User: The target is a DUF1659 domain-containing protein from Secundilactobacillus, possibly just one domain of it.

Target sequence: MNNLWKKTTLTVILHDEISDKPVKKSYGNVIQGFSTDAVDTFAQGLATLTGLTLDHVEATNVSTMAEI

Starting antibody Fv: VH: QVQLVQSGAEVKKPGASVKVSCKASGYTFTVYFISWVRQAPGQGIEWMGWIIPNIGLINYAQKVQGRVTMTTDRSTSTAYMDLRSLRSDDTAVYYCARSSLVRDGGVIELDPLAVWGQGTTVTVSS VL: DVVMTQSPLSLPVTLGQPASISCRSSQSLLTSNGHDEFNWFQQRPGQSPRRLIYKASSRASGVPDRFSGSGSGTDFTLKISRVEAEDVGFYYCMQDSLDTYTFGGGTKVEIK

Where is the site?

Advisor: It spans a helical stretch from Ala38 to Thr50, strand residues Leu10, Lys25 and Tyr27, and the loop from Gly28 to Ile31. Numbering is sequential along each chain, and residues without a heavy-chain or light-chain label are the target's. Every structure and binding change here is predicted, not measured. Each mutant is built on and compared with the incumbent, the best design so far.

User: Light-chain Glu37 in CDR-L1 rests against Leu49. How would Glu37→Met fare?

Advisor: Likely on par, so the incumbent stays. Methionine also meets Leu49, and the extra hydrophobicity brings no evident benefit.

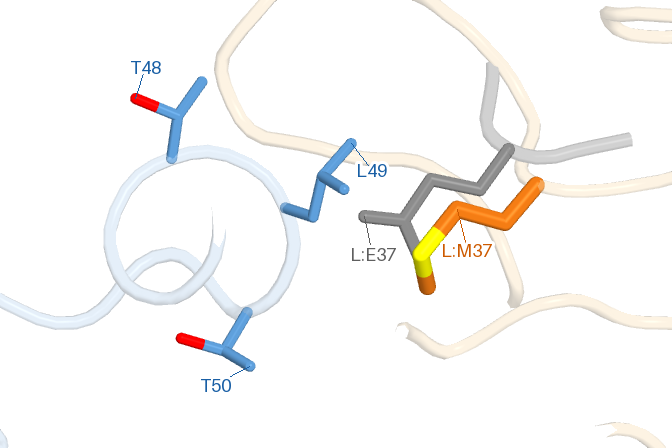
Light-chain Glu37→Met near Thr48, Leu49 and Thr50, with the old side chain gray, the new one orange and target residues blue. These views use one predicted model apiece and draw its polar contacts as dashes; a bond that most other predictions lack is treated as absent in the text.

User: Heavy-chain Gly56 in CDR-H2 grazes the Gly28–Ile31 loop. Weaker or stronger with Gly56→Ser?

Advisor: Much weaker, by prediction, with no reliable pose. The position may lack room for a side chain, or need a backbone shape that glycine adopts most easily.

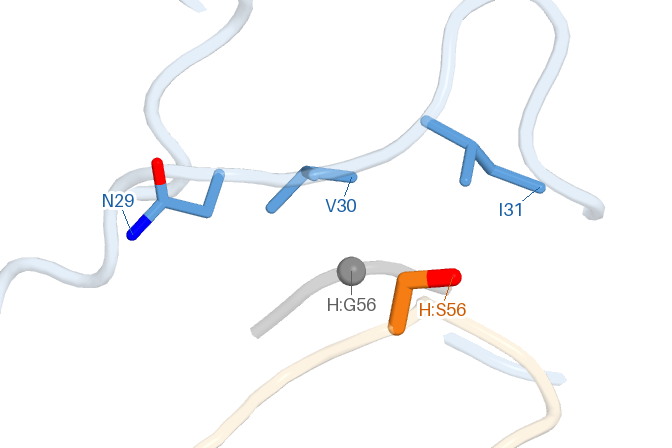
Heavy-chain Gly56→Ser beside Asn29, Val30 and Ile31.

User: Take heavy-chain Trp50→Phe + Leu101→Phe + Leu110→Phe + light-chain Thr31→Gly. The tryptophan touches Tyr27 and Phe42, the first leucine Thr41 and Phe42, and the other two Leu49. Up, down or flat?

Advisor: Predicted flat, and not kept. Heavy-chain Phe101 extends to Gly45 and Leu49, and heavy-chain Phe110 stays on Leu49, but heavy-chain Phe50 and light-chain Gly31 lose steady contact. Gains and losses may cancel.

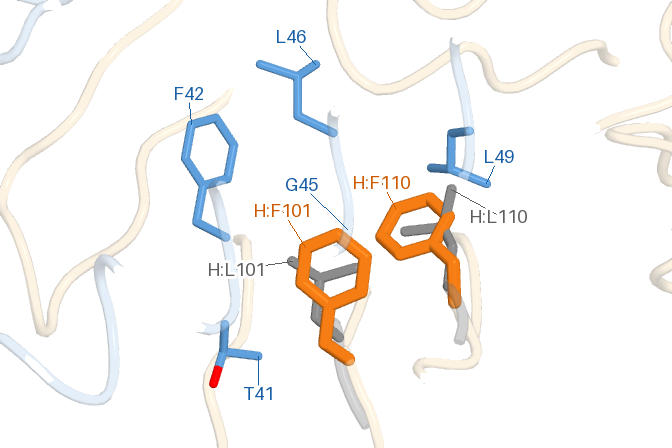
Heavy-chain Leu101→Phe and Leu110→Phe near Thr41, Phe42, Gly45 and Leu49.

User: Rate light-chain Ala60→Ser, at a CDR-L2 position with no lasting target contact.

Advisor: Neutral, most likely, and not adopted. Serine also stays clear of the target, so its hydroxyl has no partner there.

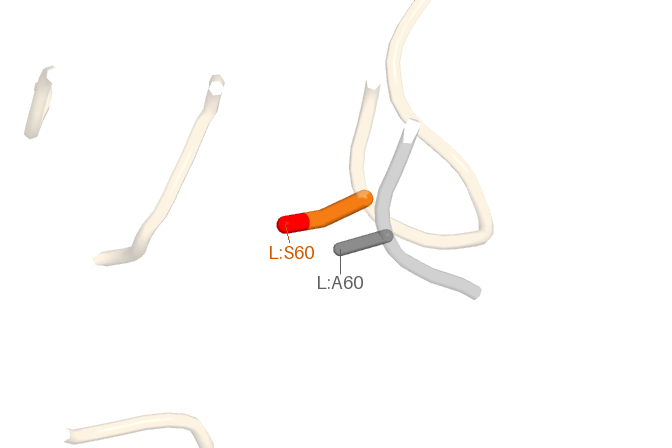
Light-chain Ala60→Ser, with no target residue close enough to draw.

User: Heavy-chain Ile55 sits against Ala38 and Val39 and hydrogen-bonds to Ile31, backbone to backbone. Should Ile55→Lys bind worse?

Advisor: Yes, far worse in the prediction, which finds no convincing pose. Burying a charge against this nonpolar patch is probably costly.

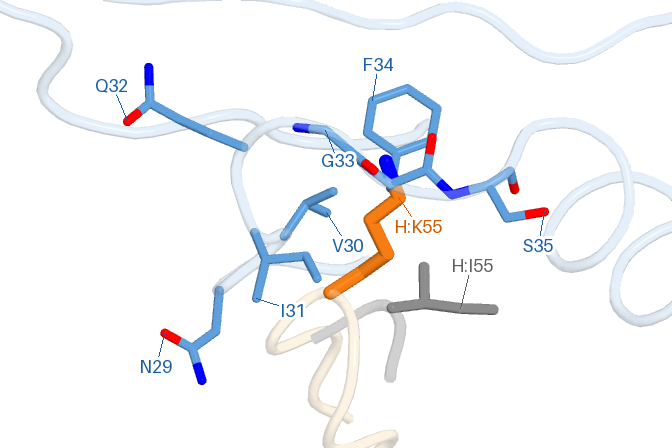
Heavy-chain Ile55→Lys, overlaid on the incumbent's pose, near Asn29 through Ser35.

User: Back to heavy-chain Gly56, next to the target's loop. Is binding diminished by Gly56→Ala?

Advisor: Yes, predicted binding falls sharply and the pose becomes uncertain. Even a methyl group seems too much, so serine's polarity was probably not the issue.

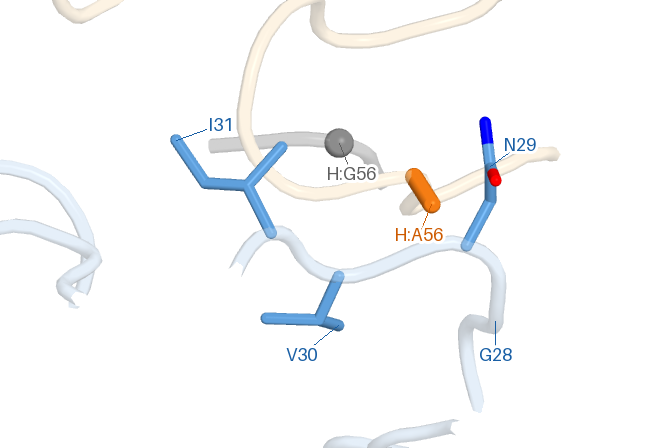
Heavy-chain Gly56→Ala, overlaid on the incumbent's pose, beside Gly28 through Ile31.

User: Light-chain Ser97 in CDR-L3 only brushes Leu46, Leu49 and Thr50. How would Ser97→Arg fare?

Advisor: Likely better, and it becomes the incumbent. Arginine hydrogen-bonds to the backbone of Thr50. Carbonyls left exposed at a helix's end suit a long, positively charged donor, which may explain the gain.

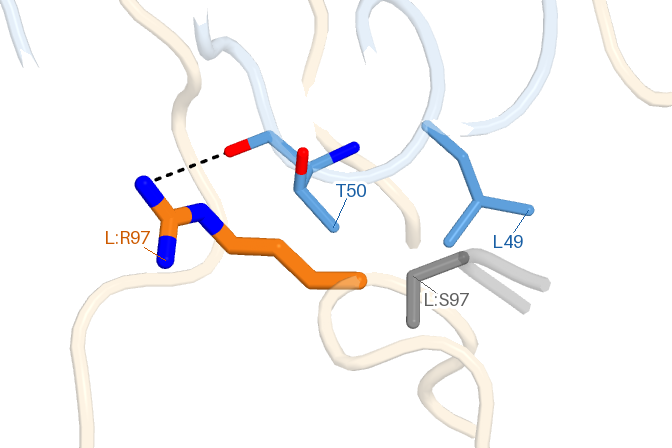
Light-chain Ser97→Arg near Leu49 and Thr50.

User: Heavy-chain Ile52 in CDR-H2 leans on Phe42. Weaker or stronger with Ile52→Val?

Advisor: Predicted to be much weaker, without a dependable pose. Valine is only one carbon smaller, which suggests a very close fit against the ring.

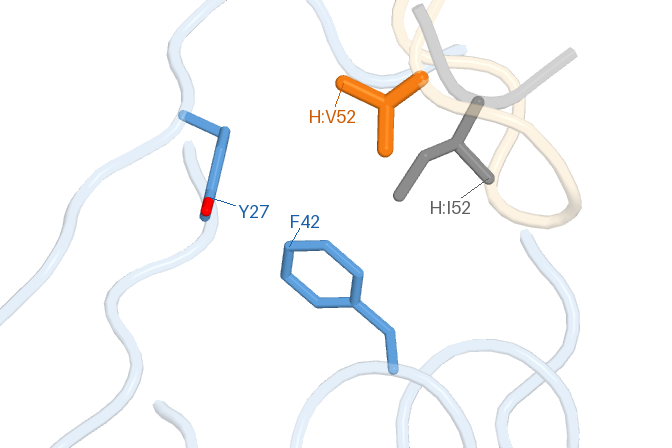
Heavy-chain Ile52→Val near Tyr27 and Phe42.

User: Heavy-chain Leu101 in CDR-H3 contacts Thr41 and Phe42. Up, down or flat after Leu101→Phe alone?

Advisor: Up, by prediction, so it joins light-chain Arg97 in the incumbent. The ring gives up Thr41 but spans Phe42, Gly45 and Leu49, plausibly filling the space that glycine leaves on the helix. Earlier, its companion mutations may have masked this benefit, though the background also differed.

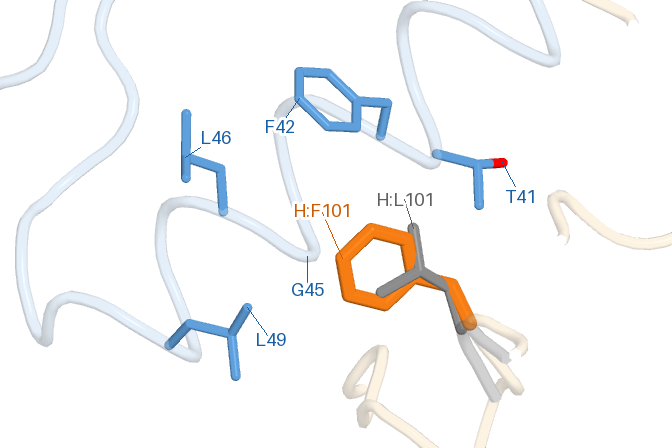
Heavy-chain Leu101→Phe near Thr41, Phe42, Gly45, Leu46 and Leu49.

User: Rate heavy-chain Asn54→Ile + Gly56→Pro + Leu57→Phe + light-chain Asn33→Asp. In order, the old residues skim Ile31 and Ala38, hydrogen-bond by backbone to Asn29, press on Tyr27 and Phe42, and graze Thr48.

Advisor: Very harmful, most likely, and no trustworthy pose emerges. Proline is a suspect, since it restricts the backbone and lacks an amide hydrogen, but no mutation is isolated here.

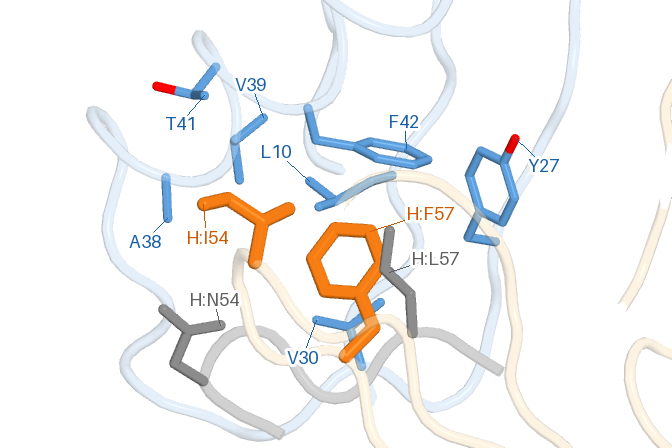
Heavy-chain Leu57→Phe and Asn54→Ile near Tyr27, Val30, Ala38 and Phe42.

User: Consider heavy-chain Ile55→Met + light-chain Thr31→Trp + Asp96→Arg + Arg97→Tyr. The isoleucine holds Ile31, Ala38 and Val39, the threonine and aspartate lie loosely near Leu49, and the arginine bonds to the backbone of Leu49 and Thr50. Should this bind worse?

Advisor: Yes, it is predicted worse and is dropped. Heavy-chain Met55 keeps the old contacts and adds Phe42. Light-chain Trp31 reaches Thr50 and Leu52, and light-chain Arg96 bonds to Leu49's backbone, but light-chain Tyr97 disengages. Losing the original arginine may outweigh the additions, though blame cannot be assigned.

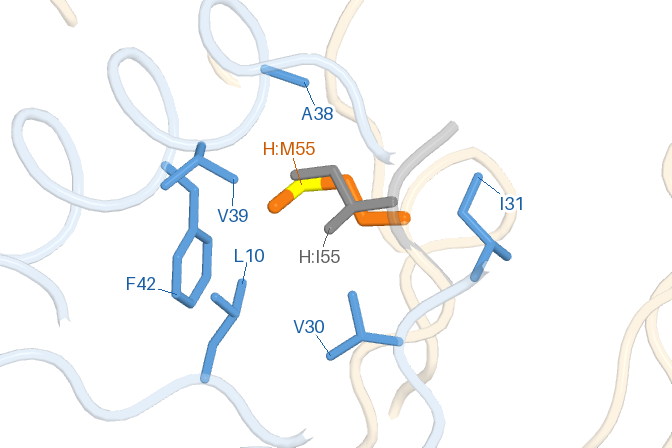
Heavy-chain Ile55→Met near Ile31, Ala38, Val39 and Phe42.

User: Now heavy-chain Leu57→Met + Ile108→Val + light-chain Thr31→Ile + Leu98→Gly. The first covers Tyr27 and Phe42, and the second lies along Thr41, Gln44 and Gly45, bonding by backbone to Thr48. Both light-chain residues hover near Leu49. Is binding diminished?

Advisor: No, predicted binding improves, and all four enter the incumbent. Heavy-chain Met57 keeps its partners, and heavy-chain Val108 gives up only Thr41. Light-chain Ile31 settles against Thr48, light-chain Gly98 makes a backbone-to-backbone hydrogen bond with Leu49, and heavy-chain Arg103 gains a bond to Gln44. Light-chain Arg97 loses its bond to Leu49. A closer fit at the helix end may help, but the credit belongs to the set.

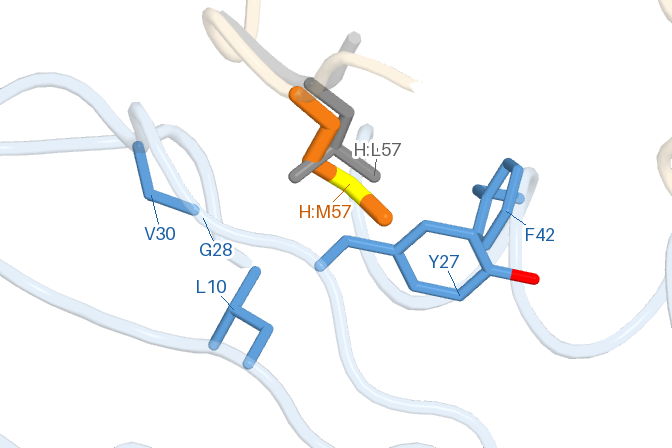
Heavy-chain Leu57→Met near Leu10, Tyr27, Val30 and Phe42.

User: How would heavy-chain Gly56→Arg + Leu110→Phe + light-chain Asp96→Val + Arg97→Pro fare? The glycine's backbone bonds to Asn29, the leucine touches Leu49, and the light-chain pair now only brush the helix end.

Advisor: Likely far worse. Heavy-chain Arg56 bonds to Asn29's backbone and touches Ile31, but its CDR-H2 neighbors lose Ala38, Asn29 and Tyr27. Heavy-chain Phe110 and light-chain Val96 meet Leu49, while light-chain Pro97 has no steady partner. A disturbed CDR-H2 would fit the other glycine replacements, though the proline could also contribute.

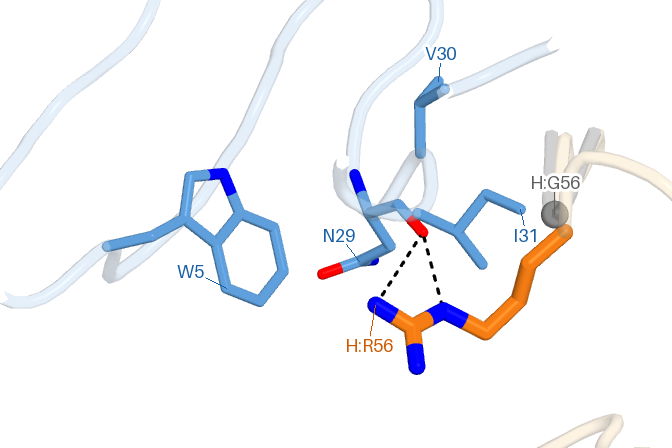
Heavy-chain Gly56→Arg near Trp5, Asn29, Val30 and Ile31.

User: Light-chain Ile31 rests on Thr48. Weaker or stronger with Ile31→His?

Advisor: Much weaker, as modelled, with no settled pose. A polar ring may fit poorly here, but an earlier mutant with glycine at this position held level, so the contact alone does not explain such a drop.

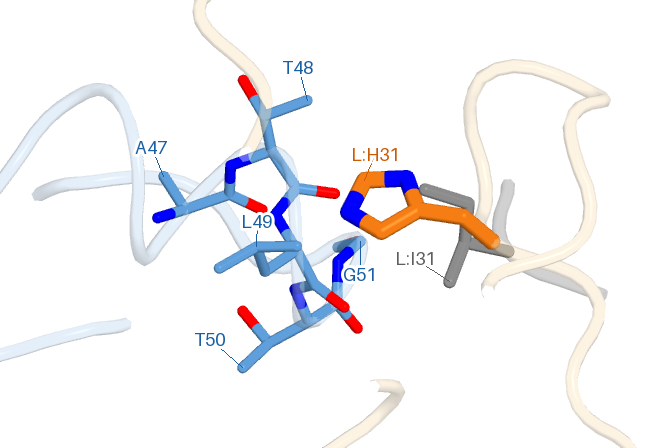
Light-chain Ile31→His, overlaid on the incumbent's pose, near Ala47 through Gly51.

User: Heavy-chain Ile58 lies against Asn29. Up, down or flat after Ile58→Val?

Advisor: Flat in the prediction, so isoleucine stays. Valine keeps Asn29 and adds a backbone-to-backbone hydrogen bond with Gly28. The missing carbon seems to matter little here.

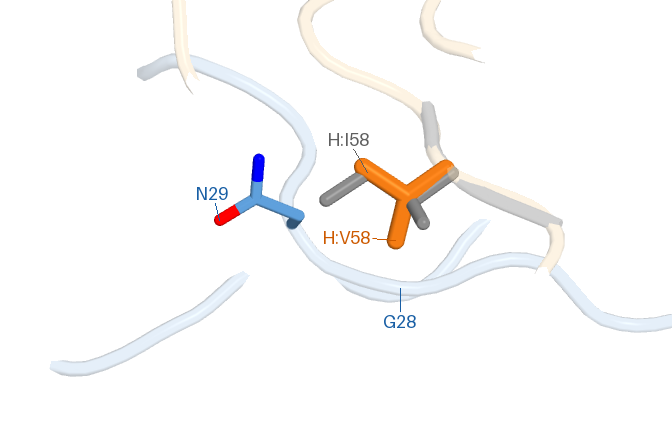
Heavy-chain Ile58→Val beside Gly28 and Asn29.

User: Rate heavy-chain Asp104→Lys, at a CDR-H3 position that makes no steady target contact.

Advisor: Neutral, most likely, leaving the incumbent unchanged. Lysine finds no partner either, which probably explains why reversing the charge does so little.

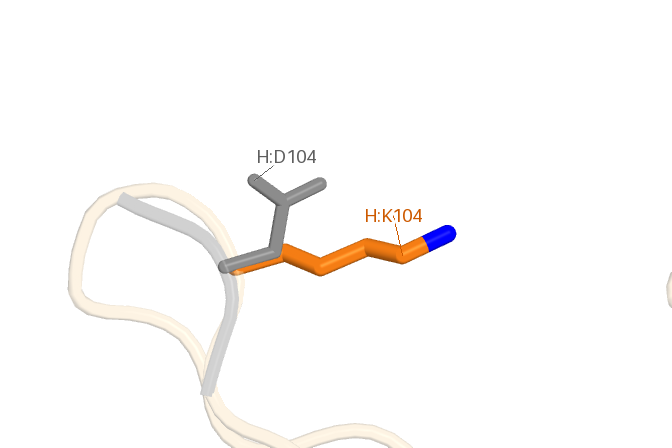
Heavy-chain Asp104→Lys, with no target residue within drawing range.

User: Take heavy-chain Phe101→Ser + Val108→Ser + light-chain Ile31→Ser + Glu37→Tyr. The phenylalanine spans Phe42, Gly45 and Leu49, the valine meets Gln44, Gly45 and Thr48, the isoleucine touches Thr48, and the glutamate Leu49. Should this bind worse?

Advisor: Yes, far worse by prediction. Heavy-chain Ser101 loses contact, heavy-chain Ser108 only skims the helix, and light-chain Gly98's bond to Leu49 disappears. Light-chain Ser31 bonds to Thr48's backbone and light-chain Tyr37 touches Leu49, but these probably cannot replace the lost nonpolar packing.

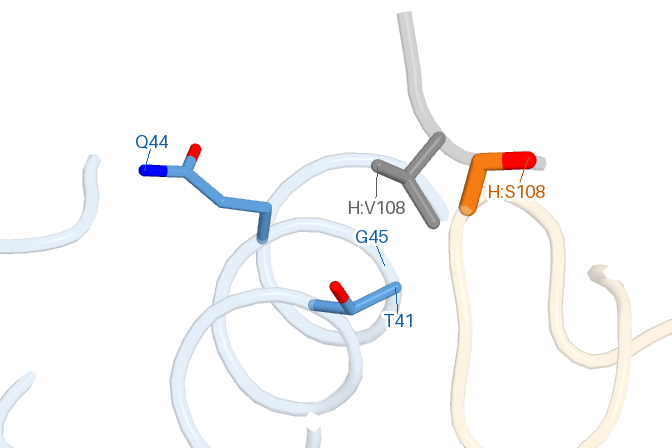
Heavy-chain Val108→Ser near Thr41, Gln44 and Gly45.

User: Which design is best overall?

Advisor: The one carrying heavy-chain Leu57→Met + Leu101→Phe + Ile108→Val + light-chain Thr31→Ile + Ser97→Arg + Leu98→Gly. It is predicted to bind far better than the start, with a confidently modelled interface.

Final sequence: VH: QVQLVQSGAEVKKPGASVKVSCKASGYTFTVYFISWVRQAPGQGIEWMGWIIPNIGMINYAQKVQGRVTMTTDRSTSTAYMDLRSLRSDDTAVYYCARSSFVRDGGVVELDPLAVWGQGTTVTVSS VL: DVVMTQSPLSLPVTLGQPASISCRSSQSLLISNGHDEFNWFQQRPGQSPRRLIYKASSRASGVPDRFSGSGSGTDFTLKISRVEAEDVGFYYCMQDRGDTYTFGGGTKVEIK

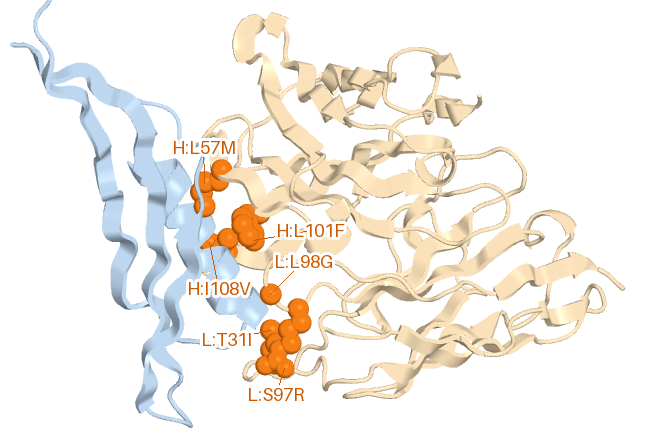
The final complex, with the target pale blue, the binder pale orange and side chains that differ from the start as orange spheres.

User: What does this target want from a binder?

Advisor: The predictions favor close nonpolar packing along the helix, edged by backbone hydrogen bonds. Phe42 is surrounded by heavy-chain Phe33, Trp50, Ile52, Met57 and Phe101, the last also covering Gly45 and Leu49. The target's loop favors glycine at heavy-chain 56, beside a hydrophobic residue at heavy-chain 55.

At the helix end, arginine at light-chain 97 helps on its own, although its hydrogen bonds fade in the final model. Light-chain Ile31 and Gly98 and heavy-chain Val108 fit there as part of a set. Light-chain Asp99, never varied, pairs with Lys25 and Tyr27.

The predictions argue against replacing heavy-chain Gly56, shortening heavy-chain Ile52, putting lysine at heavy-chain 55 or histidine at light-chain 31, and swapping several helix-facing hydrophobic residues for serine. Mutations away from the target offer little.